The target is the co-chaperone DjlA N-terminal domain-containing protein from a Verrucomicrobiota bacterium.

Target sequence: MNQKQREALVDLLLLGMFADGSLKVGDDQKLLSVIDEIGWESYQTPDLYFQSAIAKARDAADTEAGTLARLKKINGGLASDEIRHQAIGRLERFLSLDGEPGVEESKFLELAKTSLHGERSRSRYTAAPPS

Starting minibinder sequence: SNSLIYQMLIMAQGKVSDEELQEVYDFIENSDLTIDQLEFFIEQAEKLDSKMSKKVKKLSKKKLKKKKKEEAQ

The two are predicted to dock like this:
Amino acid sequence: MNQKQREALVDLLLLGMFADGSLKVGDDQKLLSVIDEIGWESYQTPDLYFQSAIAKARDAADTEAGTLARLKKINGGLASDEIRHQAIGRLERFLSLDGEPGVEESKFLELAKTSLHGERSRSRYTAAPPS
Amino acid sequence: SNSLIYQMLIMAQGKVSDEELQEVYDFIENSDLTIDQLEFFIEQAEKLDSKMSKKVKKLSKKKLKKKKKEEAQ
């Protein structure tokens, strides 16, 4: 996982944290635990990155259209289907740490699963065989 | 410990209580924040409409002015 993909994963988790409009106790610690696992390879500290990412996640989460636009950018940043599947798995665990996800969190998880895919991954007709 | 990220999250949530804003105020008062971090708290405080958010904004602006003055030297 490269730094751009790490940033996109953080963006995804932040967007999920705002899905029901409320902060859960320990959400900061959960986010930092993920960073410890995936690493951080930037001369900018995670704190500097979070400053912008939190504001963008809050603004995007105000509407479904904003959420979808943010997910599209996250999809591009994750870049590969392998990393997208890992990101969805991390999101699902992240939203489930304190019990079953609520209605809004479950809706967000399904939206992420639908939005995070390769360019034409829904269409089997666009899959090219490896050369 | 990641007290900064937690305080940024508090400021960004849709509903912020006066108790939460007091916690943010105390954090800003007792921390050596960068210009960019202070600008974040000012920006988020401007989106809120309470007496306590105005105090957070005022403190952040005071520290920002001091930090910019130190940087210009």

All structures and binding effects described here are computed, not measured.

## Variant 1: Ile5→Leu + Gly14→Pro

Following Ile5→Leu + Gly14→Pro, the target is predicted to be bound better than by the starting design. In the binder's first helix, Ile5 lies against target Leu32 and Phe50; leucine keeps both and also reaches Asp28 and Leu31. In the following loop, proline rests on target Gly21, which glycine only grazed. Fuller hydrophobic packing and a stiffer loop could each contribute. This variant becomes the template.

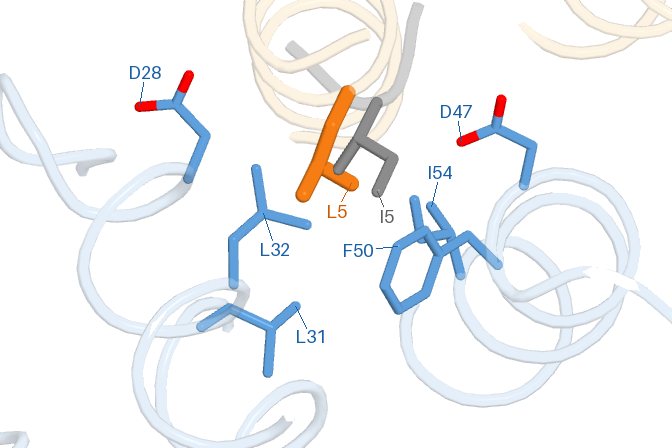
Ile5→Leu near target Leu31, Leu32 and Phe50, with the old side chain in gray, the new one in orange and target residues in blue. Dashes in these pictures mark polar contacts in a single prediction; a bond that most other predictions lack is treated as absent in the text.

## Variant 2: Asn2→Leu + Leu5→Gln

With Asn2→Leu + Leu5→Gln in place, predicted binding is far weaker than for the template, and no reliable complex emerges. Asn2, in the binder's N-terminal loop, has no stable target contact to lose. Leu5 covers target Leu31, Leu32 and Phe50, a nonpolar patch that probably suits an amide poorly, although Leu2 may share responsibility. The template is kept.

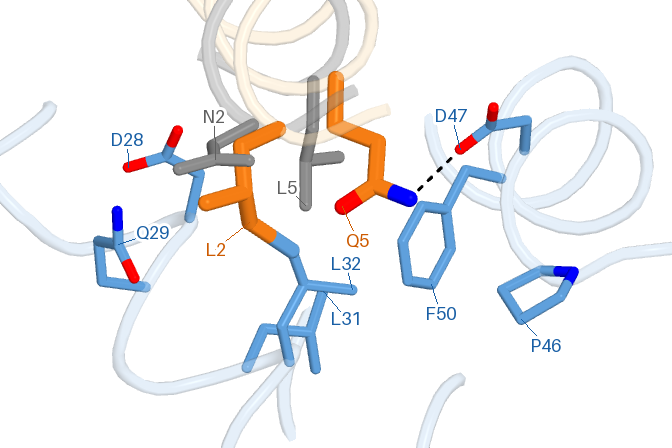
Leu5→Gln and Asn2→Leu near target Asp28, Leu32 and Phe50.

## Variant 3: Ile10→Arg + Ala12→Gln

Checked in silico, Ile10→Arg + Ala12→Gln looks like a downgrade. Binder position 10, in helix 1, only brushes target Leu23 with either residue. Gln12 preserves alanine's contacts with target Phe18 and Arg58 and adds Ile54. However, binder Phe40 loses Ile54, and binder Lys47 loses its salt bridge to target Asp59, suggesting that the longer side chain crowds its neighbors. Neither substitution is retained.

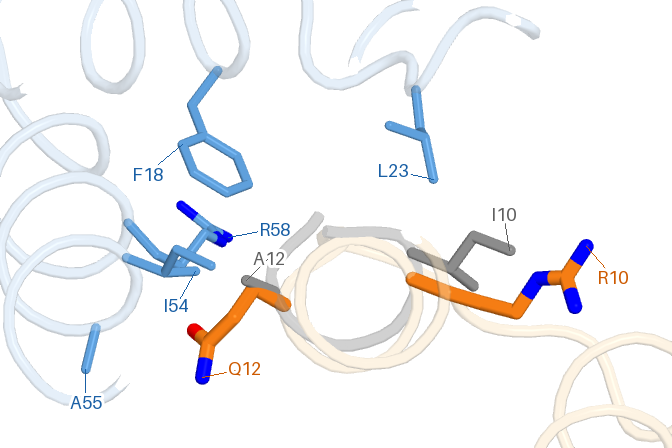
Ala12→Gln and Ile10→Arg with target Phe18, Leu23, Ile54 and Arg58.

## Variant 4: Tyr6→Ile + Pro14→Gly

Once Tyr6→Ile + Pro14→Gly is in the sequence, predicted affinity is lower. Tyr6, in helix 1, spans target Leu23 and Asp28, whereas the shorter isoleucine reaches only Asp28. Binder Gly14 and Lys15 form backbone hydrogen bonds with target Gly21, but binder Leu5 loses target Leu31 and binder Phe40 loses target Gln51. The new bonds apparently do not offset the reduced packing, and the template stands.

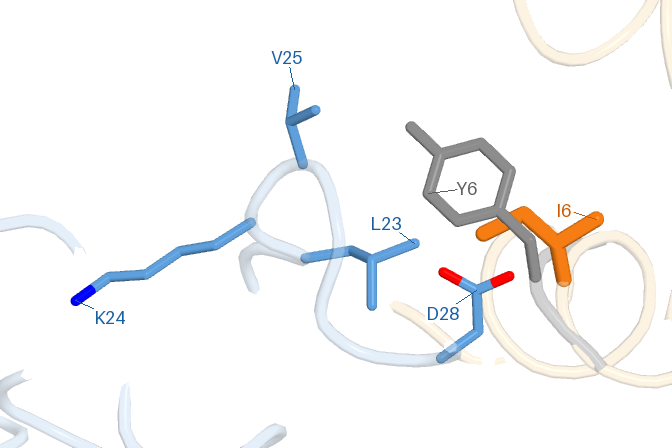
Tyr6→Ile beside target Leu23, Val25 and Asp28.

## Variant 5: Gln13→Phe + Lys61→Glu

If Gln13→Phe + Lys61→Glu is applied, binding is predicted to go up. Binder loop residue Gln13 contacts target Leu23 and hydrogen-bonds to its backbone. Phenylalanine trades that bond for broad contact with target Met17, Phe18, Gly21, Ser22 and Leu23, a largely nonpolar surface suited to a ring. Binder Pro14 shifts from target Gly21 to Arg58, and binder Ala12 loses its backbone bond to Arg58. Position 61, in helix 4, makes no steady contact, so Phe13 is the likelier cause. Both substitutions enter the template.

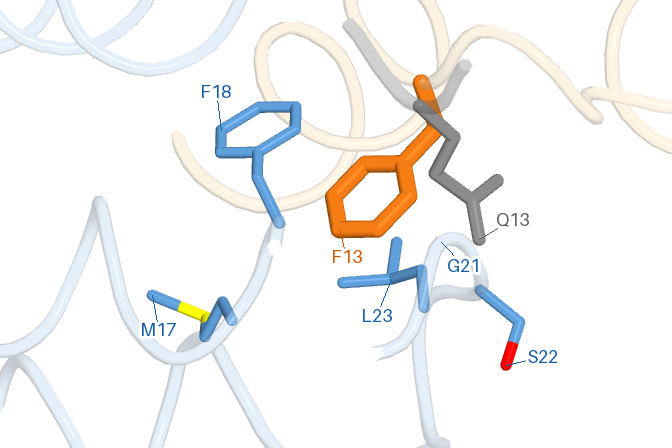
Gln13→Phe against target Met17, Phe18, Gly21, Ser22 and Leu23.

## Variant 6: Ala12→Leu + Asp36→Glu + Phe40→Lys

Following Ala12→Leu + Asp36→Glu + Phe40→Lys, the target is predicted to be bound far worse, with no dependable binding mode. In the template, Ala12 sits against target Phe18 and Arg58. From helix 3, Asp36 makes a backbone hydrogen bond to target Gln51, and Phe40 covers Gln51 and Ile54. Crowding at position 12 and a charge replacing the ring are both plausible causes. The variant is discarded.

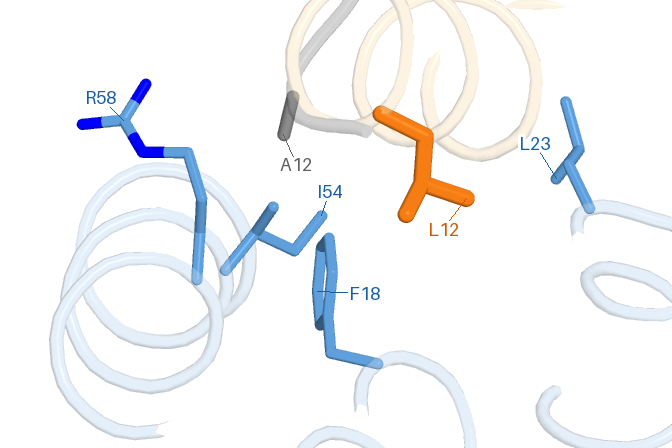
Ala12→Leu near target Phe18, Ile54 and Arg58.

## Variant 7: Gln37→Asn + Lys67→Arg

With Gln37→Asn + Lys67→Arg in place, predicted binding is about the same as for the template. In helix 3, the shorter amide turns a marginal contact with target Gln51 into a hydrogen bond; position 67, in helix 4, remains uninvolved. Binder Ala12 regains its bond to target Arg58, but binder Pro14 leaves that arginine and the like-charged binder Lys47 approaches it. These effects may cancel, and the template is unchanged.

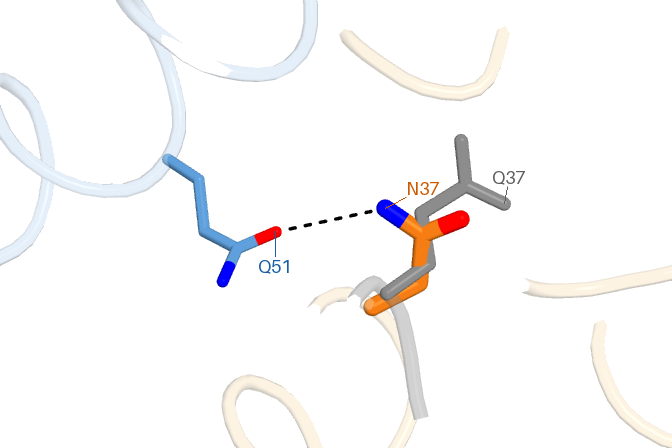
Gln37→Asn beside target Gln51.

## Variant 8: Leu5→Met + Ala12→Ser

Evaluated in silico, Leu5→Met + Ala12→Ser appears to weaken binding. Methionine keeps target Leu32 and Phe50 while exchanging Asp28 for Leu31. Serine keeps target Phe18 and Arg58 and makes a backbone hydrogen bond to the latter. These contacts do not explain the decline, though methionine's flexibility or serine's lower helix propensity might. Neither is carried forward.

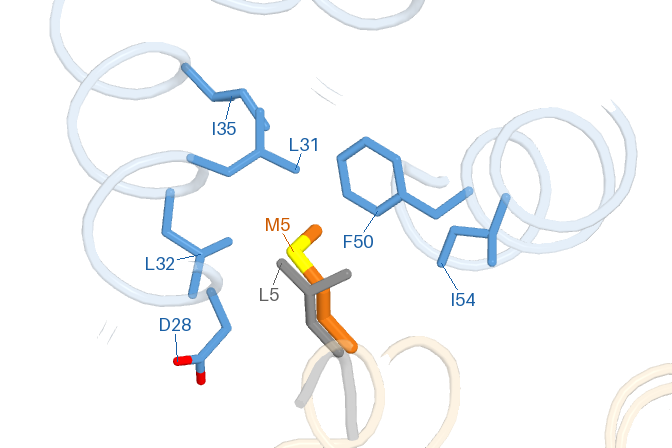
Leu5→Met among target Asp28, Leu31, Leu32 and Phe50.

## Variant 9: Ile28→Val + Gln37→Asn + Leu48→Asn

Once Ile28→Val + Gln37→Asn + Leu48→Asn is introduced, affinity is expected to be higher. Asn37 again hydrogen-bonds to target Gln51, and binder Ala12 exchanges packing on target Arg58 for a backbone bond. Binder positions 28 (helix 2) and 48 (a loop) have no lasting target contact. Because Asn37 brought no net gain in variant 7, these two may help indirectly through the binder's fold. All three join the template.

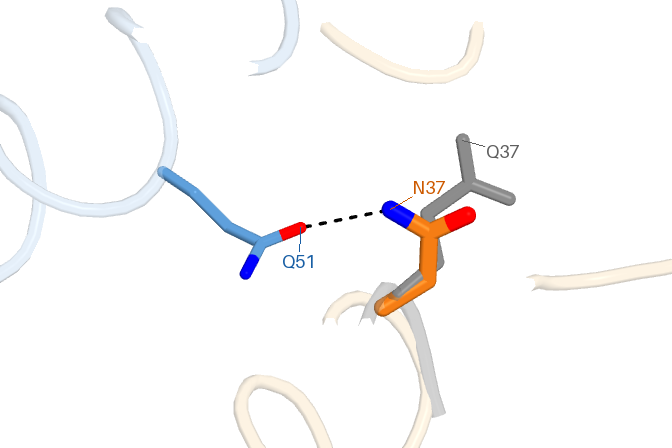
Gln37→Asn with target Gln51.

## Variant 10: Leu5→His + Lys47→Glu

If Leu5→His + Lys47→Glu is applied, predicted binding falls sharply, and the binder cannot be placed with confidence. Histidine brings a polar ring to leucine's site on target Leu32 and Phe50. Binder Lys47, in helix 3, forms a salt bridge with target Asp59, which glutamate would be expected to repel. Either change could be responsible, and the template is retained.

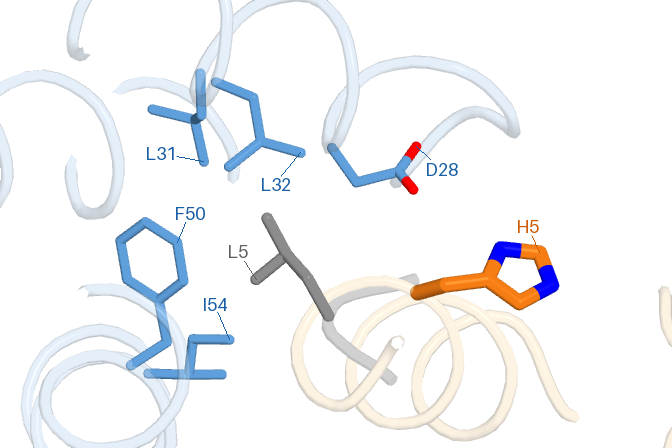
Leu5→His near target Leu31, Leu32 and Phe50.

## Variant 11: Ala12→Asn + Asn37→Tyr

Following Ala12→Asn + Asn37→Tyr, the target is predicted to be bound worse. Asn12 packs against target Phe18, Ile54 and Arg58 and hydrogen-bonds to the arginine. Tyr37 replaces the hydrogen bond to target Gln51 with packing on Asp47 and Gln51. Binder Met8 gains target Phe50, but binder Asp36 loses its bond to Gln51 and, as in variant 3, binder Phe40 loses Ile54. The larger residues seem to disturb the seating of helix 3, and both are dropped.

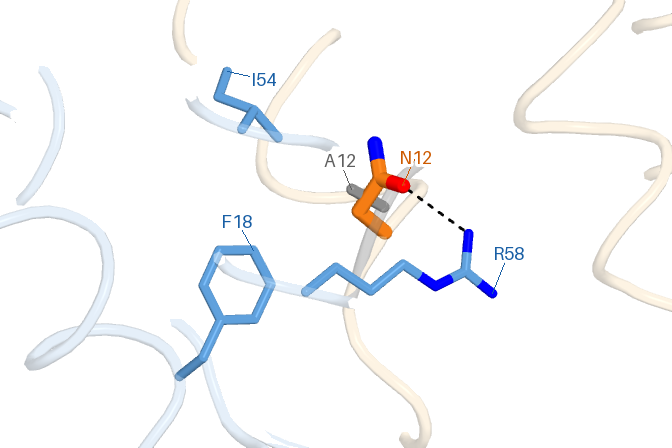
Ala12→Asn among target Phe18, Ile54 and Arg58.

## Variant 12: Phe13→Val + Phe40→Tyr

With Phe13→Val + Phe40→Tyr in place, modelled binding is weaker than for the template. Valine retains target Phe18, Ser22 and Leu23 but falls short of Met17 and Gly21. Tyr40 stays on target Gln51 and gives up Ile54, perhaps because its hydroxyl shifts the ring. Both sites lose nonpolar contact, and the template keeps its phenylalanines.

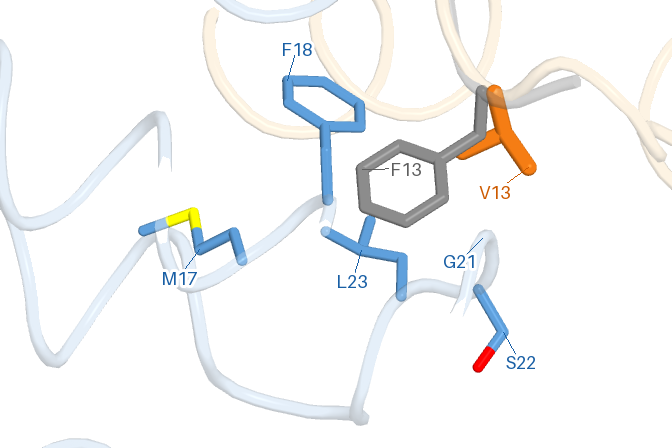
Phe13→Val near target Met17, Phe18, Gly21 and Leu23.

## Variant 13: Ile10→Val + Val16→Ser

Checked in silico, Ile10→Val + Val16→Ser looks like an upgrade. Valine rests on target Leu23 just as isoleucine does, and binder loop position 16 has no persistent target contact before or after. The contacts offer no explanation, although a polar serine may suit the loop better. This variant becomes the template.

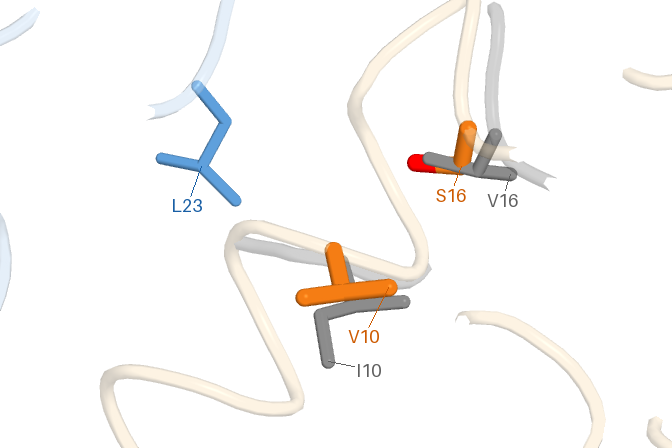
Ile10→Val and Val16→Ser, shown with target Leu23.

## Variant 14: Ser60→Ala + Lys67→Arg

Once Ser60→Ala + Lys67→Arg is in the sequence, predicted affinity is essentially unchanged. Both positions lie in the binder's helix 4 and make no steady target contact, consistent with the neutral result. Elsewhere, binder Asp36 gains contact with target Leu48, while binder Ala12 loses its bond to target Arg58. The substitutions are not adopted.

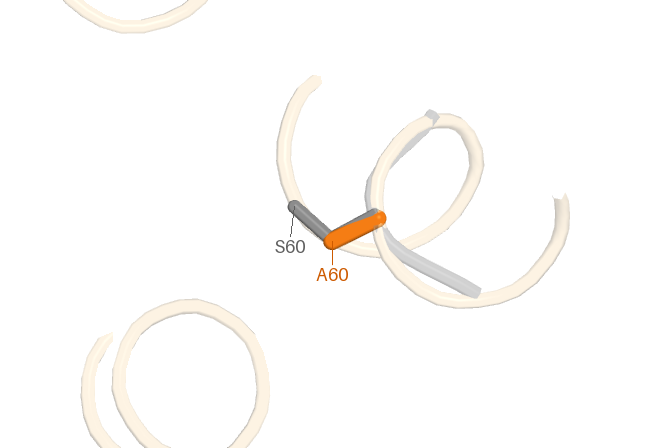
Ser60→Ala, with no target residue close enough to be drawn.

## Variant 15: Phe13→Leu + Lys15→Asn

If Phe13→Leu + Lys15→Asn is applied, binding is predicted to drop steeply, leaving no credible docked arrangement. Leucine probably cannot reproduce the ring's coverage of target Met17, Phe18 and the Gly21–Leu23 loop. Binder Lys15 only skims Gly21, but the smaller Val13 still allowed a complex, so Asn15 may also alter the binder's loop. The template stands.

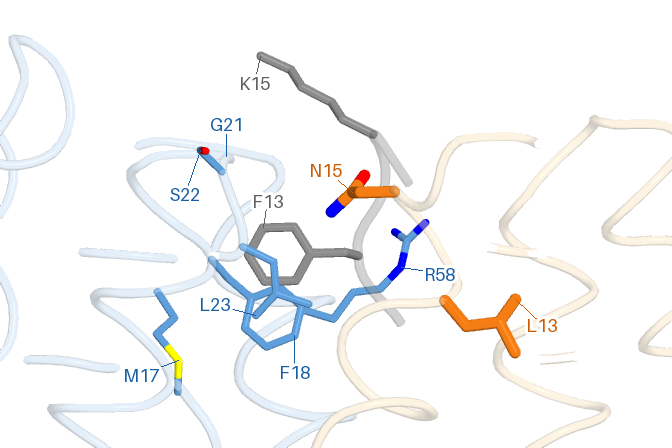
Phe13→Leu and Lys15→Asn, superposed on the template's pose, near target Phe18, Gly21 and Leu23.

## Variant 16: Leu5→Phe + Val10→Ser

Following Leu5→Phe + Val10→Ser, the target is predicted to be bound far worse, and the binder's position becomes uncertain. Phenylalanine may be too bulky for leucine's place among target Asp28, Leu32 and Phe50. Serine removes the nonpolar side chain facing target Leu23 and may destabilize helix 1. The effects cannot be separated, and neither change is kept.

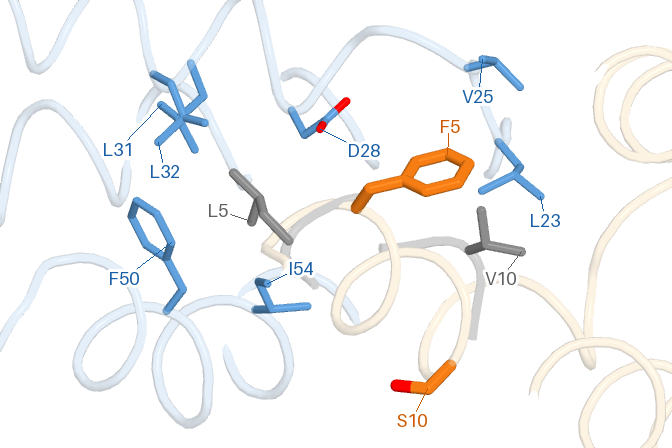
Leu5→Phe and Val10→Ser near target Leu23, Leu32 and Phe50.

## Variant 17: Leu5→Gln + Asp36→Asn

With Leu5→Gln + Asp36→Asn in place, predicted binding is weaker than for the template. Gln5 keeps target Phe50 and hydrogen-bonds to target Asp47, but leaves Asp28 and Leu32. Asn36 preserves the backbone bond to target Gln51, so lost packing at position 5 is the likelier cause. The variant is not retained.

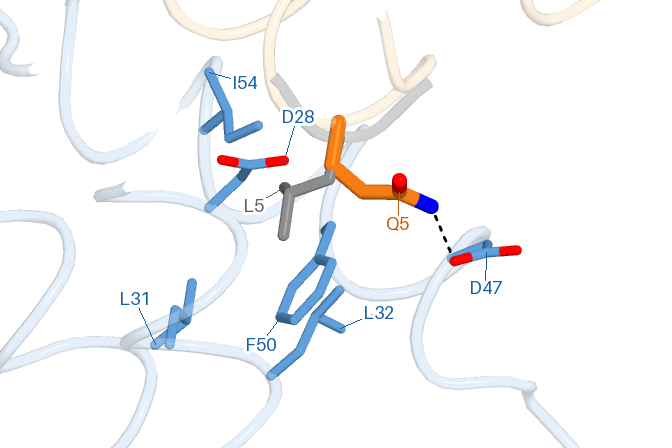
Leu5→Gln near target Leu32, Asp47 and Phe50.

## Final design and target preferences

The best design is variant 13, which has a confidently modelled interface and is predicted to bind far better than the starting design. It carries Ile5→Leu + Ile10→Val + Gln13→Phe + Gly14→Pro + Val16→Ser + Ile28→Val + Gln37→Asn + Leu48→Asn + Lys61→Glu.

Final sequence: SNSLLYQMLVMAFPKSSDEELQEVYDFVENSDLTIDNLEFFIEQAEKNDSKMSKKVKKLSEKKLKKKKKEEAQ

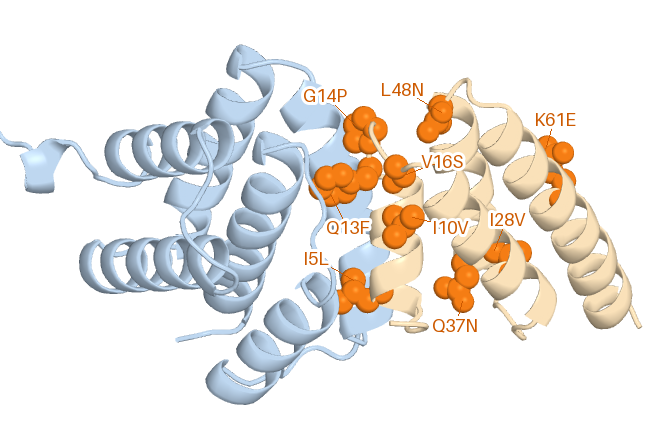
The final complex, with the target in pale blue, the binder in pale orange and side chains that differ from the start as orange spheres.

The predictions favor a mostly hydrophobic face on the binder's first helix and adjoining loop, although no substitution is tested alone. Leucine suits position 5, against target Leu32 and Phe50; Tyr6 and Val10 cover target Leu23; and Phe13 spreads across target Met17, Phe18 and the Gly21–Leu23 loop. Alanine is preferred at position 12, beside target Phe18 and Arg58. Binder Met8 and Leu9, never varied, pack on target Ile54 and nearby residues, while binder Ser1 and Ser3 hydrogen-bond to target Asp28.

On helix 3, the predictions favor Phe40 over target Gln51 and Ile54, hydrogen bonds to Gln51 from Asn37 and the backbone at position 36, and a positive residue at 47 facing target Asp59. They disfavor polar or aromatic residues at binder position 5, anything larger than alanine at 12, aliphatic replacements for the rings at 6 and 13, lysine or tyrosine at 40, and a negative charge at 47.